# Fitting a minibinder to a halobacterial HAD hydrolase

How does a small protein cover a greasy patch while also satisfying the exposed backbone and charged side chains around it? That is the problem posed by this site on a HAD family hydrolase from Halobacteria.

Target sequence: MPATEAVCFDLDDTLCVPDVDDAELHAAAFDRVDADPFFTWDDVNAVDPHSLPTAGTLEGFFENLFRRVAADVGGDPAHAPALAEATAAVLDDADPAFREGAQEALRYARDRYEVALVTQGPEDRQSEKLEALGIADAFDATVFCASEPDLAPKPDPAPFRRALADLDAAAAETVHVGDSLRGDVAGAHGAGLHSAWVPTGPVPEAPDPEPTYLLDSPGDLPEVL

Starting binder, 63 residues: MEDLSDEEFFRIVFLMVIFAFSNGYTEEEARDMIEEFAEQFPEKRGELRDFLRFVRFFYRIFR

The two are predicted to dock like this:
């Protein structure tokens, strides 16, 4: 394999995650509604998802879930719509936090390579995350997929080719780091880049597509570069 | 496929996630399945963020 000269990063679930855990989400949601907590997050986890009606929105899913939890604990289901709205709002407002090992990986790459960001999502929201993390200036190039008329989202090769052009980098000398097999790994390979896959959950025995590098954490990136 | 409302499309996504979870798919595999499905419906690209957020929180809750 040629020596690496450039590194691209995904943002969400690769460099950062929402900085709100289950306890914080639970407490914040009830704070927004005029009700004392009457169930725990363990009560939520205990629901059988097959018991839930389908929903037409994320907020609707939370409403169905909280109605079921209320029934299970003998609480008042009338709170479910307000709790669902509050839960969605807390998640929308959550600040980002670095994923474990991500800050080290980004520093390592910046010290040694040309570095790009290739991220999905609205440019204004993704820029807010970069500012909150203190990394708005960390990238030699930044590509916001689907924010421009000619950039289809990953795994389309266009965002990767834009990053390569902006870095003046060769595809075969560039590694894309991301958490999605389809968006990041397949997308990178389809544009001729190598990949470093940093899954957020259990790894299948035969990942498809097979990543160039499989890492337990972004912090392992120096071991393969 | 005909013109599906955003609500009807999300209900299909819900059922796909239930299927994936029930059959032992990882969160990453479920995300991949939803992304591939949504690509067939360019008019739903604006909603992809919500679909992937749903997958994330579904697996966070029921893992």
């Amino acid at each position: 394999m040629p020596a690496t000269e450039a590194v691209c990063f995904d943002l969400d679930d690769t460099l950062c995650v929402p900085d709100v855990d289950d306890a914080e989400l639970h407490a914040a949601a009830f704070d927004r509604v005029d009700a004392d907590p009457f169930f725990t997050w363990d009560d939520v986890n205990a629901v059988d998802p097959h018991s839930l009606p389908t929903a037409g929105t994320l907020e609707g899913f939370f409403e169905n879930l909280f109605r079921r939890v209320a029934a299970d604990v003998g609480g008042d289901p009338a709170h479910a719509p307000a709790l669902a709205e509050a839960t969605a709002a807390v998640l929308d407002d959550a600040d980002p936090a670095f994923r474990e090992g991500a800050q080290e990986a980004l520093r390592y790459a910046r010290d040694r390579y040309e570095v790009a960001l290739v991220t999905q999502g609205p440019e204004d929201r993704q820029s807010e995350k970069l500012e909150a993390l203190g990394i708005a200036d960390a990238f030699d190039a930044t590509v916001f997929c689907a924010s421009e008329p000619d950039l289809a989202p990953k795994p389309d090769p266009a965002p990767f080719r834009r990053a390569l052009a902006d870095l003046d980098a060769a595809a075969a000398e560039t590694v894309h780091v991301g958490d999605s097999l389809r968006g990041d790994v397949a997308g990178a390979h389809g544009a001729g880049l190598h990949s470093a896959w940093v899954p957020t959950g259990p790894v299948p025995e035969a990942p498809d597509p097979e990543p160039t590098y499989l890492l337990d954490s972004p912090g392992d990136l120096p071991e393969v570069l | 496929m005909e013109d599906l409302s955003d609500e009807e499309f999300f209900r299909i996504v819900f059922l796909m996630v239930i299927f994936a979870f029930s059959n032992g798919y990882t969160e990453e595999e479920a995300r991949d399945m939803i992304e591939e499905f949504a690509e067939q419906f360019p008019e739903k690209r604006g909603e992809l963020r919500d679909f992937l957020r749903f997958v994330r929180f579904f697996y966070r809750i029921f893992r």

The binder's third helix lies against the target's hydrophobic Leu58, Phe61, Phe62 and Leu65. Its first helix follows the target loop around Thr54, and its second reaches the target's Asp179 and Arg182. All structures and binding outcomes here come from computation, not experiment. Each trial is compared with the template, the best design so far.

## Trial 1: F14H + E28Q + D32S

F14H + E28Q + D32S is predicted to improve binding. Binder His14 gives up contact with target Phe61 but hydrogen-bonds to the backbone of Ala55. Binder Gln28 loses hydrogen bonds to target Thr200 and Gly201 and rests on Trp197 and Pro199, while binder Ser32 loses a bond to the target's Arg182 backbone. Shedding two negative charges may suit this acidic target, though no change is isolated. This design becomes the template.

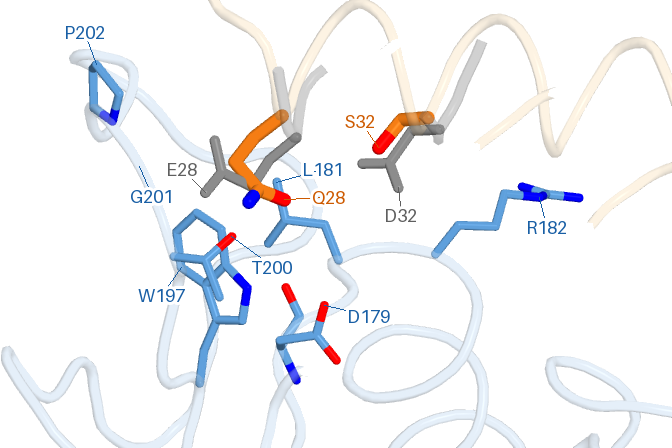
E28Q and D32S near target Arg182, Trp197 and Thr200, with old side chains gray, new ones orange and target residues blue. Dashes in these pictures mark polar contacts in a single prediction; the description keeps to bonds found in a majority of the models.

## Trial 2: H14M + F54Y + F58Q

H14M + F54Y + F58Q ranks far worse, with no reliable bound structure. In the template, binder Phe54 and Phe58 both press against target Phe61. Adding polar groups there is a plausible cause, as is removing the binder histidine that bonds to the target loop.

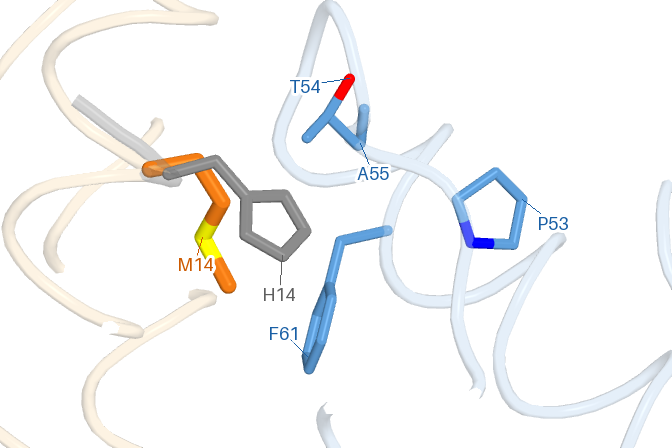
H14M overlaid on the template's pose, near target Thr54, Ala55 and Phe61.

## Trial 3: S32D + R53M + F57M

S32D + R53M + F57M leaves the ranking about level, so the template stays. Binder Met53 trades a salt bridge with target Asp92 for packing on Leu58 and Leu91, perhaps an even exchange. Binder Met57 keeps the phenylalanine's contacts with target Phe62 and Leu91, and position 32 still only grazes the target.

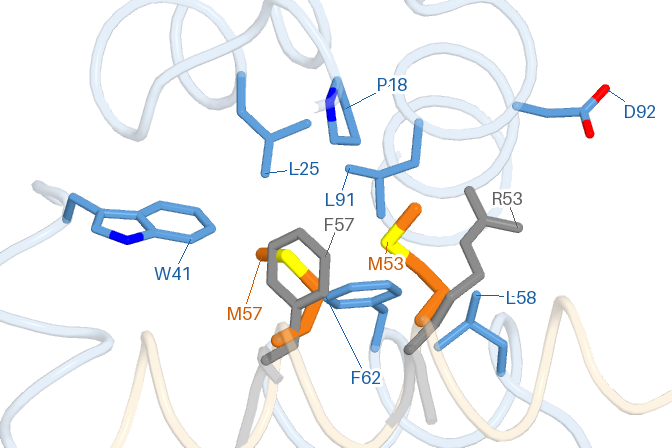
R53M and F57M near target Leu58, Phe62, Leu91 and Asp92.

## Trial 4: R45K + F54S + F57S

R45K + F54S + F57S is computed to be strongly unfavorable, and the binder cannot be placed with confidence. Its Arg45 only brushes target Pro153 in the template, whereas the two phenylalanines cover target Leu58, Phe61, Phe62 and Leu91. Serine is probably too small and polar to replace them.

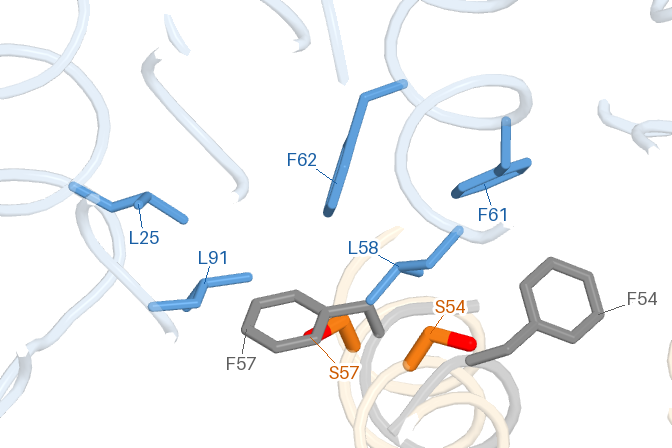
F54S and F57S overlaid on the template's pose, near target Leu58, Phe61 and Phe62.

## Trial 5: D6G + F57D

D6G + F57D underperforms in silico. Binder Asp57 still touches target Phe62 but loses Leu91, and a carboxylate is likely costly among such nonpolar neighbors. Binder position 6 remains marginal to the interface, although glycine could loosen its helix.

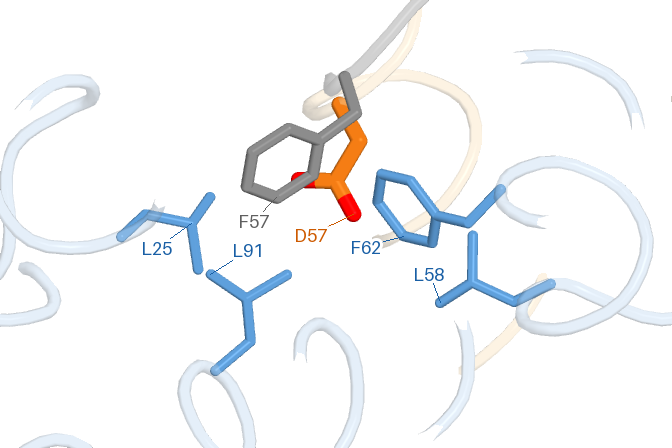
F57D near target Phe62 and Leu91.

## Trial 6: H14Y + F58D

H14Y + F58D is predicted to bind far worse, and no dependable complex emerges. Aspartate puts a charge where binder Phe58 meets target Pro49 and Phe61, while tyrosine may not reproduce the histidine's bond to target Ala55. Either could be responsible.

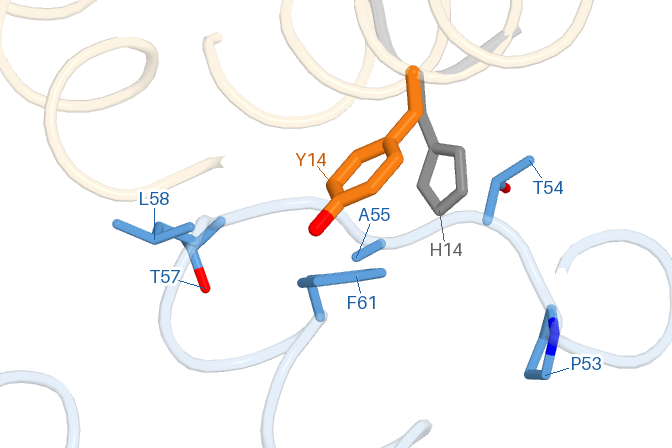
H14Y overlaid on the template's pose, near target Thr54, Ala55 and Phe61.

## Trial 7: E7L + R11A + I61V

E7L + R11A + I61V is predicted to impair binding. Binder Leu7 still touches target Gly56, but Ala11 loses the arginine's hydrogen bond and packing along that loop, making only a backbone bond to target Ala55. Binder Val61 keeps target Val44 and gains Leu65, but loses Phe61 and a backbone bond to Asn45. Both shortened side chains may leave surface uncovered.

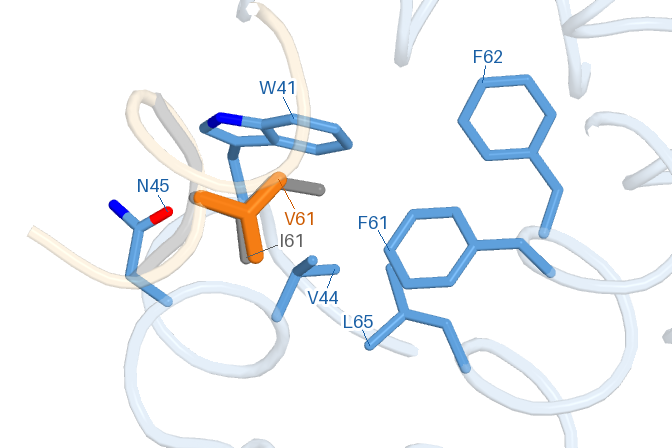
I61V near target Val44, Asn45, Phe61 and Leu65.

## Trial 8: Q28W + R53N + I61E

Q28W + R53N + I61E ranks much worse, leaving the binding mode uncertain. The changes add bulk beside target Trp197, remove the arginine paired with target Asp92, and put a charge where isoleucine meets target Val44 and Phe61. Their effects cannot be separated.

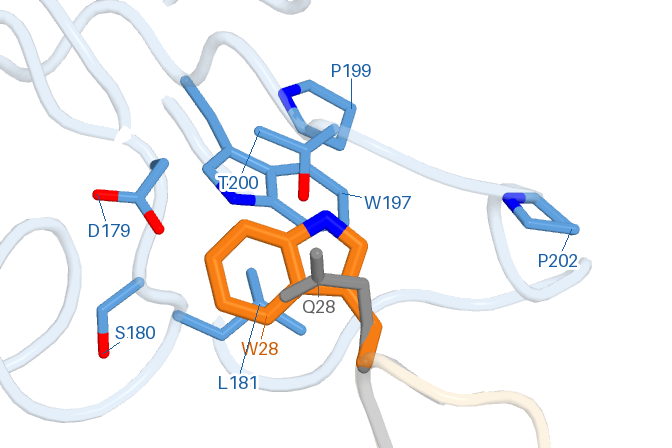
Q28W overlaid on the template's pose, near target Trp197 and Pro199.

## Trial 9: R49E + F62Y

R49E + F62Y is computed to be unfavorable. Binder Glu49 replaces repulsion from target Arg125 with salt bridges to Arg125 and Lys129, but approaches the like-charged Asp12. Binder Tyr62 bonds to the backbone of target Val47 while losing Phe61 and Leu65. The new polar contacts apparently fail to offset the lost packing and fresh repulsion.

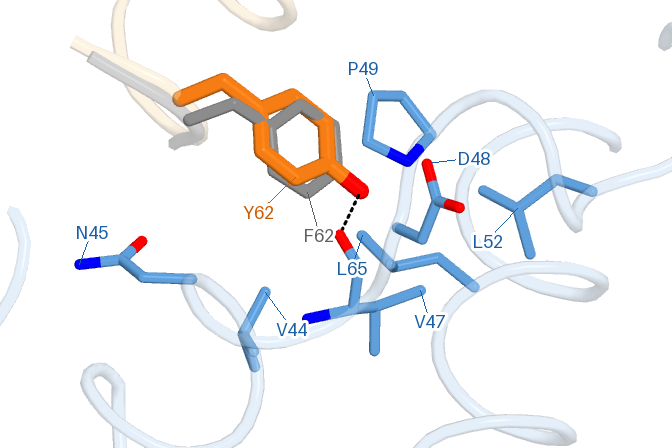
F62Y near target Val47, Pro49 and Leu65.

## Trial 10: E35D + R60N

With E35D + R60N, the design is predicted to bind worse. Binder Asp35 stays against target Arg182 but loses the hydrogen bond to Ser180. Binder Asn60 offers target Asp22 a hydrogen bond in place of a salt bridge. Reduced reach, lost charge pairing or both may account for the decline.

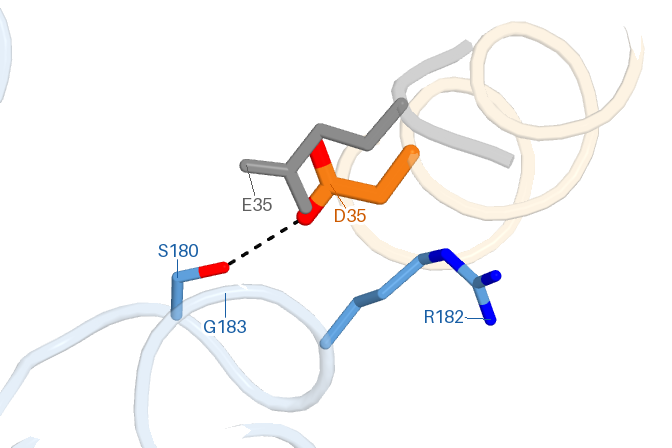
E35D near target Ser180, Arg182 and Gly183.

## Trial 11: F10Y + H14K + R60I

F10Y + H14K + R60I underperforms severely in silico, giving no trustworthy pose. Isoleucine cannot maintain the salt bridge to target Asp22. The other changes alter two binder residues lying along the target from Thr54 to Leu58, so separate parts of the interface may suffer together.

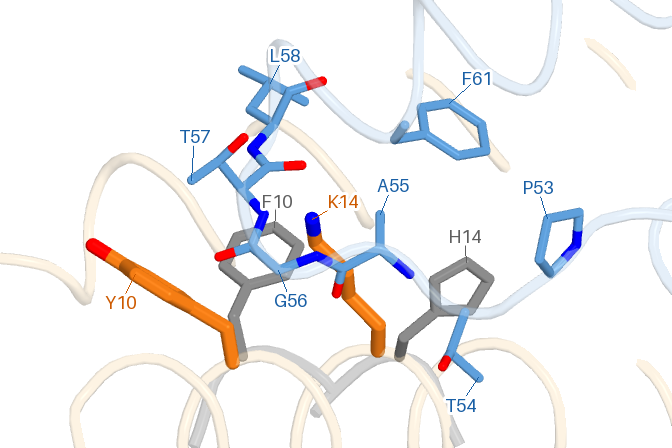
F10Y and H14K overlaid on the template's pose, near target Thr54, Gly56 and Leu58.

## Trial 12: L15S + R53H

L15S + R53H ranks worse. Binder Ser15 scarcely reaches target Thr54, which leucine packs against, and binder His53 loses the salt bridge to target Asp92. Unlike methionine, histidine finds no lasting contact in return, which may explain the difference.

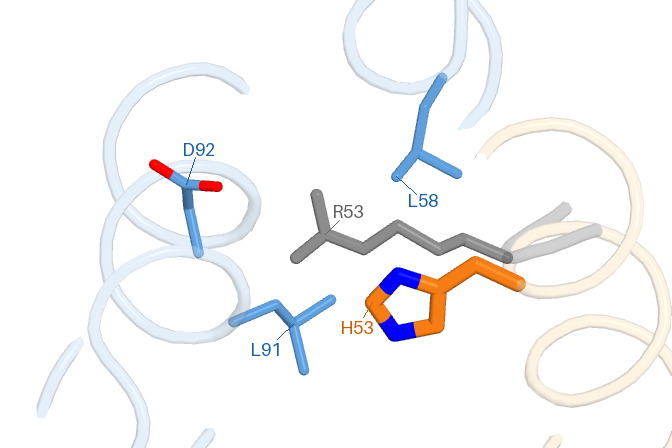
R53H near target Leu58, Leu91 and Asp92.

## Trial 13: I18L + T26V

I18L + T26V outperforms the template in silico. Binder Leu18 settles against target Pro49 and His50, which isoleucine only skims. Binder Val26 keeps the threonine's contacts with target Pro202 and Pro204, with a methyl replacing the hydroxyl. Both plausibly suit the nonpolar proline rings, and both enter the new template.

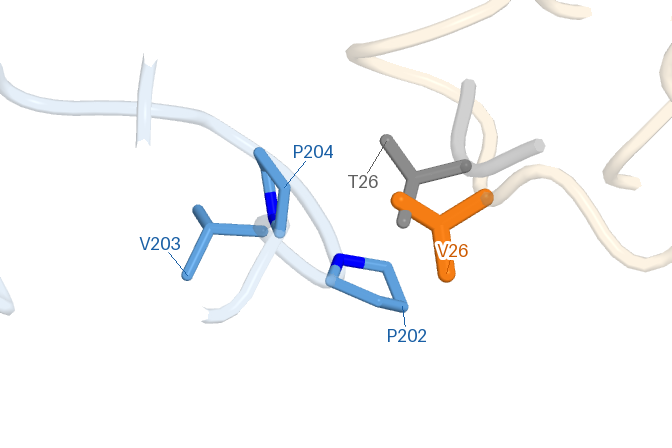
T26V near target Pro202, Val203 and Pro204.

## Trial 14: R45Q + R53M + F57M

R45Q + R53M + F57M leaves predicted binding essentially unchanged and is not kept. Binder Gln45 preserves contact with target Pro153. Binder Met53 loses both the salt bridge to target Asp92 and the repulsion from Arg125, while adding Leu91. Binder Met57 retains target Phe62 and Leu91 but loses Leu25. Gains and losses again seem to cancel.

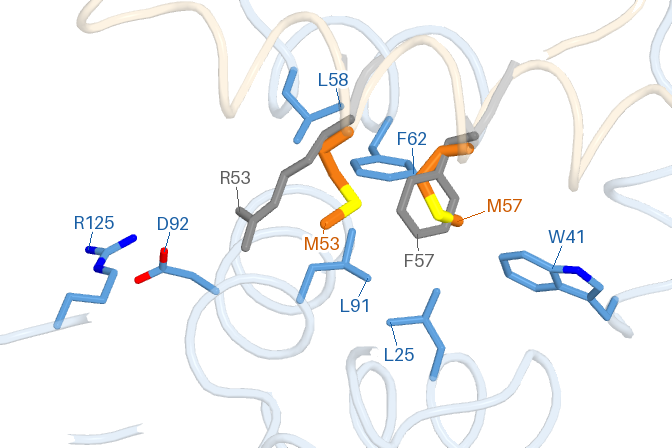
R53M and F57M near target Leu25, Leu91, Asp92 and Arg125.

## Trial 15: R31N + I61Y

R31N + I61Y is predicted to impair binding sharply. Binder Asn31 loses the salt bridge to target Asp179 and contact with Ser180. Binder Tyr61 adds contacts with target Trp41, Phe62 and Leu65, yet loses the backbone bond to Asn45. The ring may crowd the site, or the missing salt bridge may outweigh the extra packing.

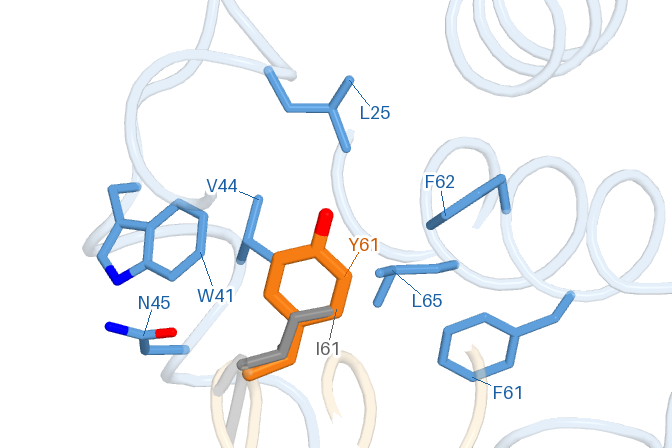
I61Y near target Trp41, Asn45, Phe62 and Leu65.

## Trial 16: R11Q + R63A

R11Q + R63A ranks about the same, and the template stands. Binder Gln11 keeps packing on target Thr54 but loses the hydrogen bonds to that loop, while position 63 has no steady contact either way. The contacts do not explain why this costs so little.

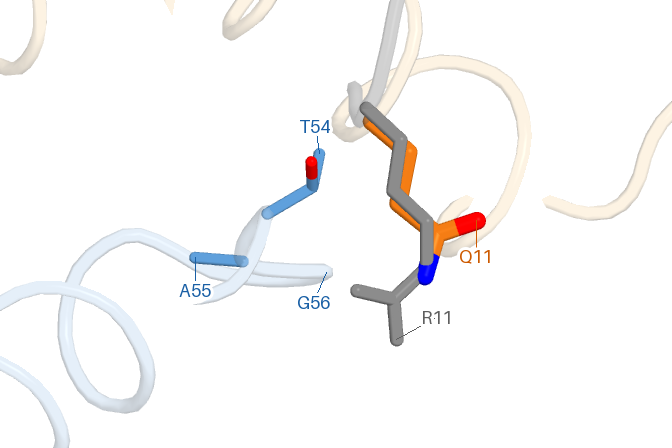
R11Q near target Thr54, Ala55 and Gly56.

## What this target wants from a binder

The best design overall comes from trial 13. It carries F14H + I18L + T26V + E28Q + D32S and ranks better than the start, with a confidently predicted interface.

Final sequence: MEDLSDEEFFRIVHLMVLFAFSNGYVEQEARSMIEEFAEQFPEKRGELRDFLRFVRFFYRIFR

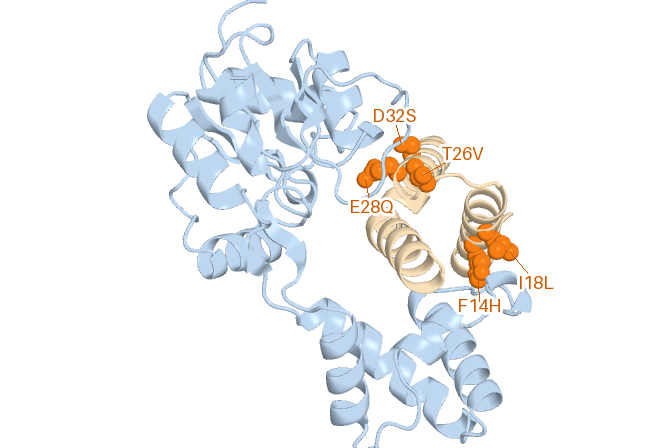
The final complex, with the target pale blue, the binder pale orange and side chains that differ from the start as orange spheres.

The predictions favor a hydrophobic face on the binder's third helix, where Phe54, Phe57, Phe58, Ile61 and Phe62 cover the patch around target Phe61. Methionine is tolerated at 57 when paired with methionine at 53. Nearby, they favor binder Leu18 and Val26 against target prolines, and His14 at the target loop together with neutral Gln28 and Ser32, each set supported only as a group.

Around the rim, the preferred designs keep long, charged side chains: binder Arg31 for target Asp179, binder Arg60 for target Asp22, and binder Glu35 for target Ser180. Along the target's Thr54 loop they keep binder Phe10 and Leu15, with arginine or glutamine at 11.

The predictions argue against charged or small polar residues on the hydrophobic face, tyrosine at 54, 61 or 62, and shortened rim side chains at 31, 35 or 60. Because every trial combines changes, these position-by-position preferences remain inferences.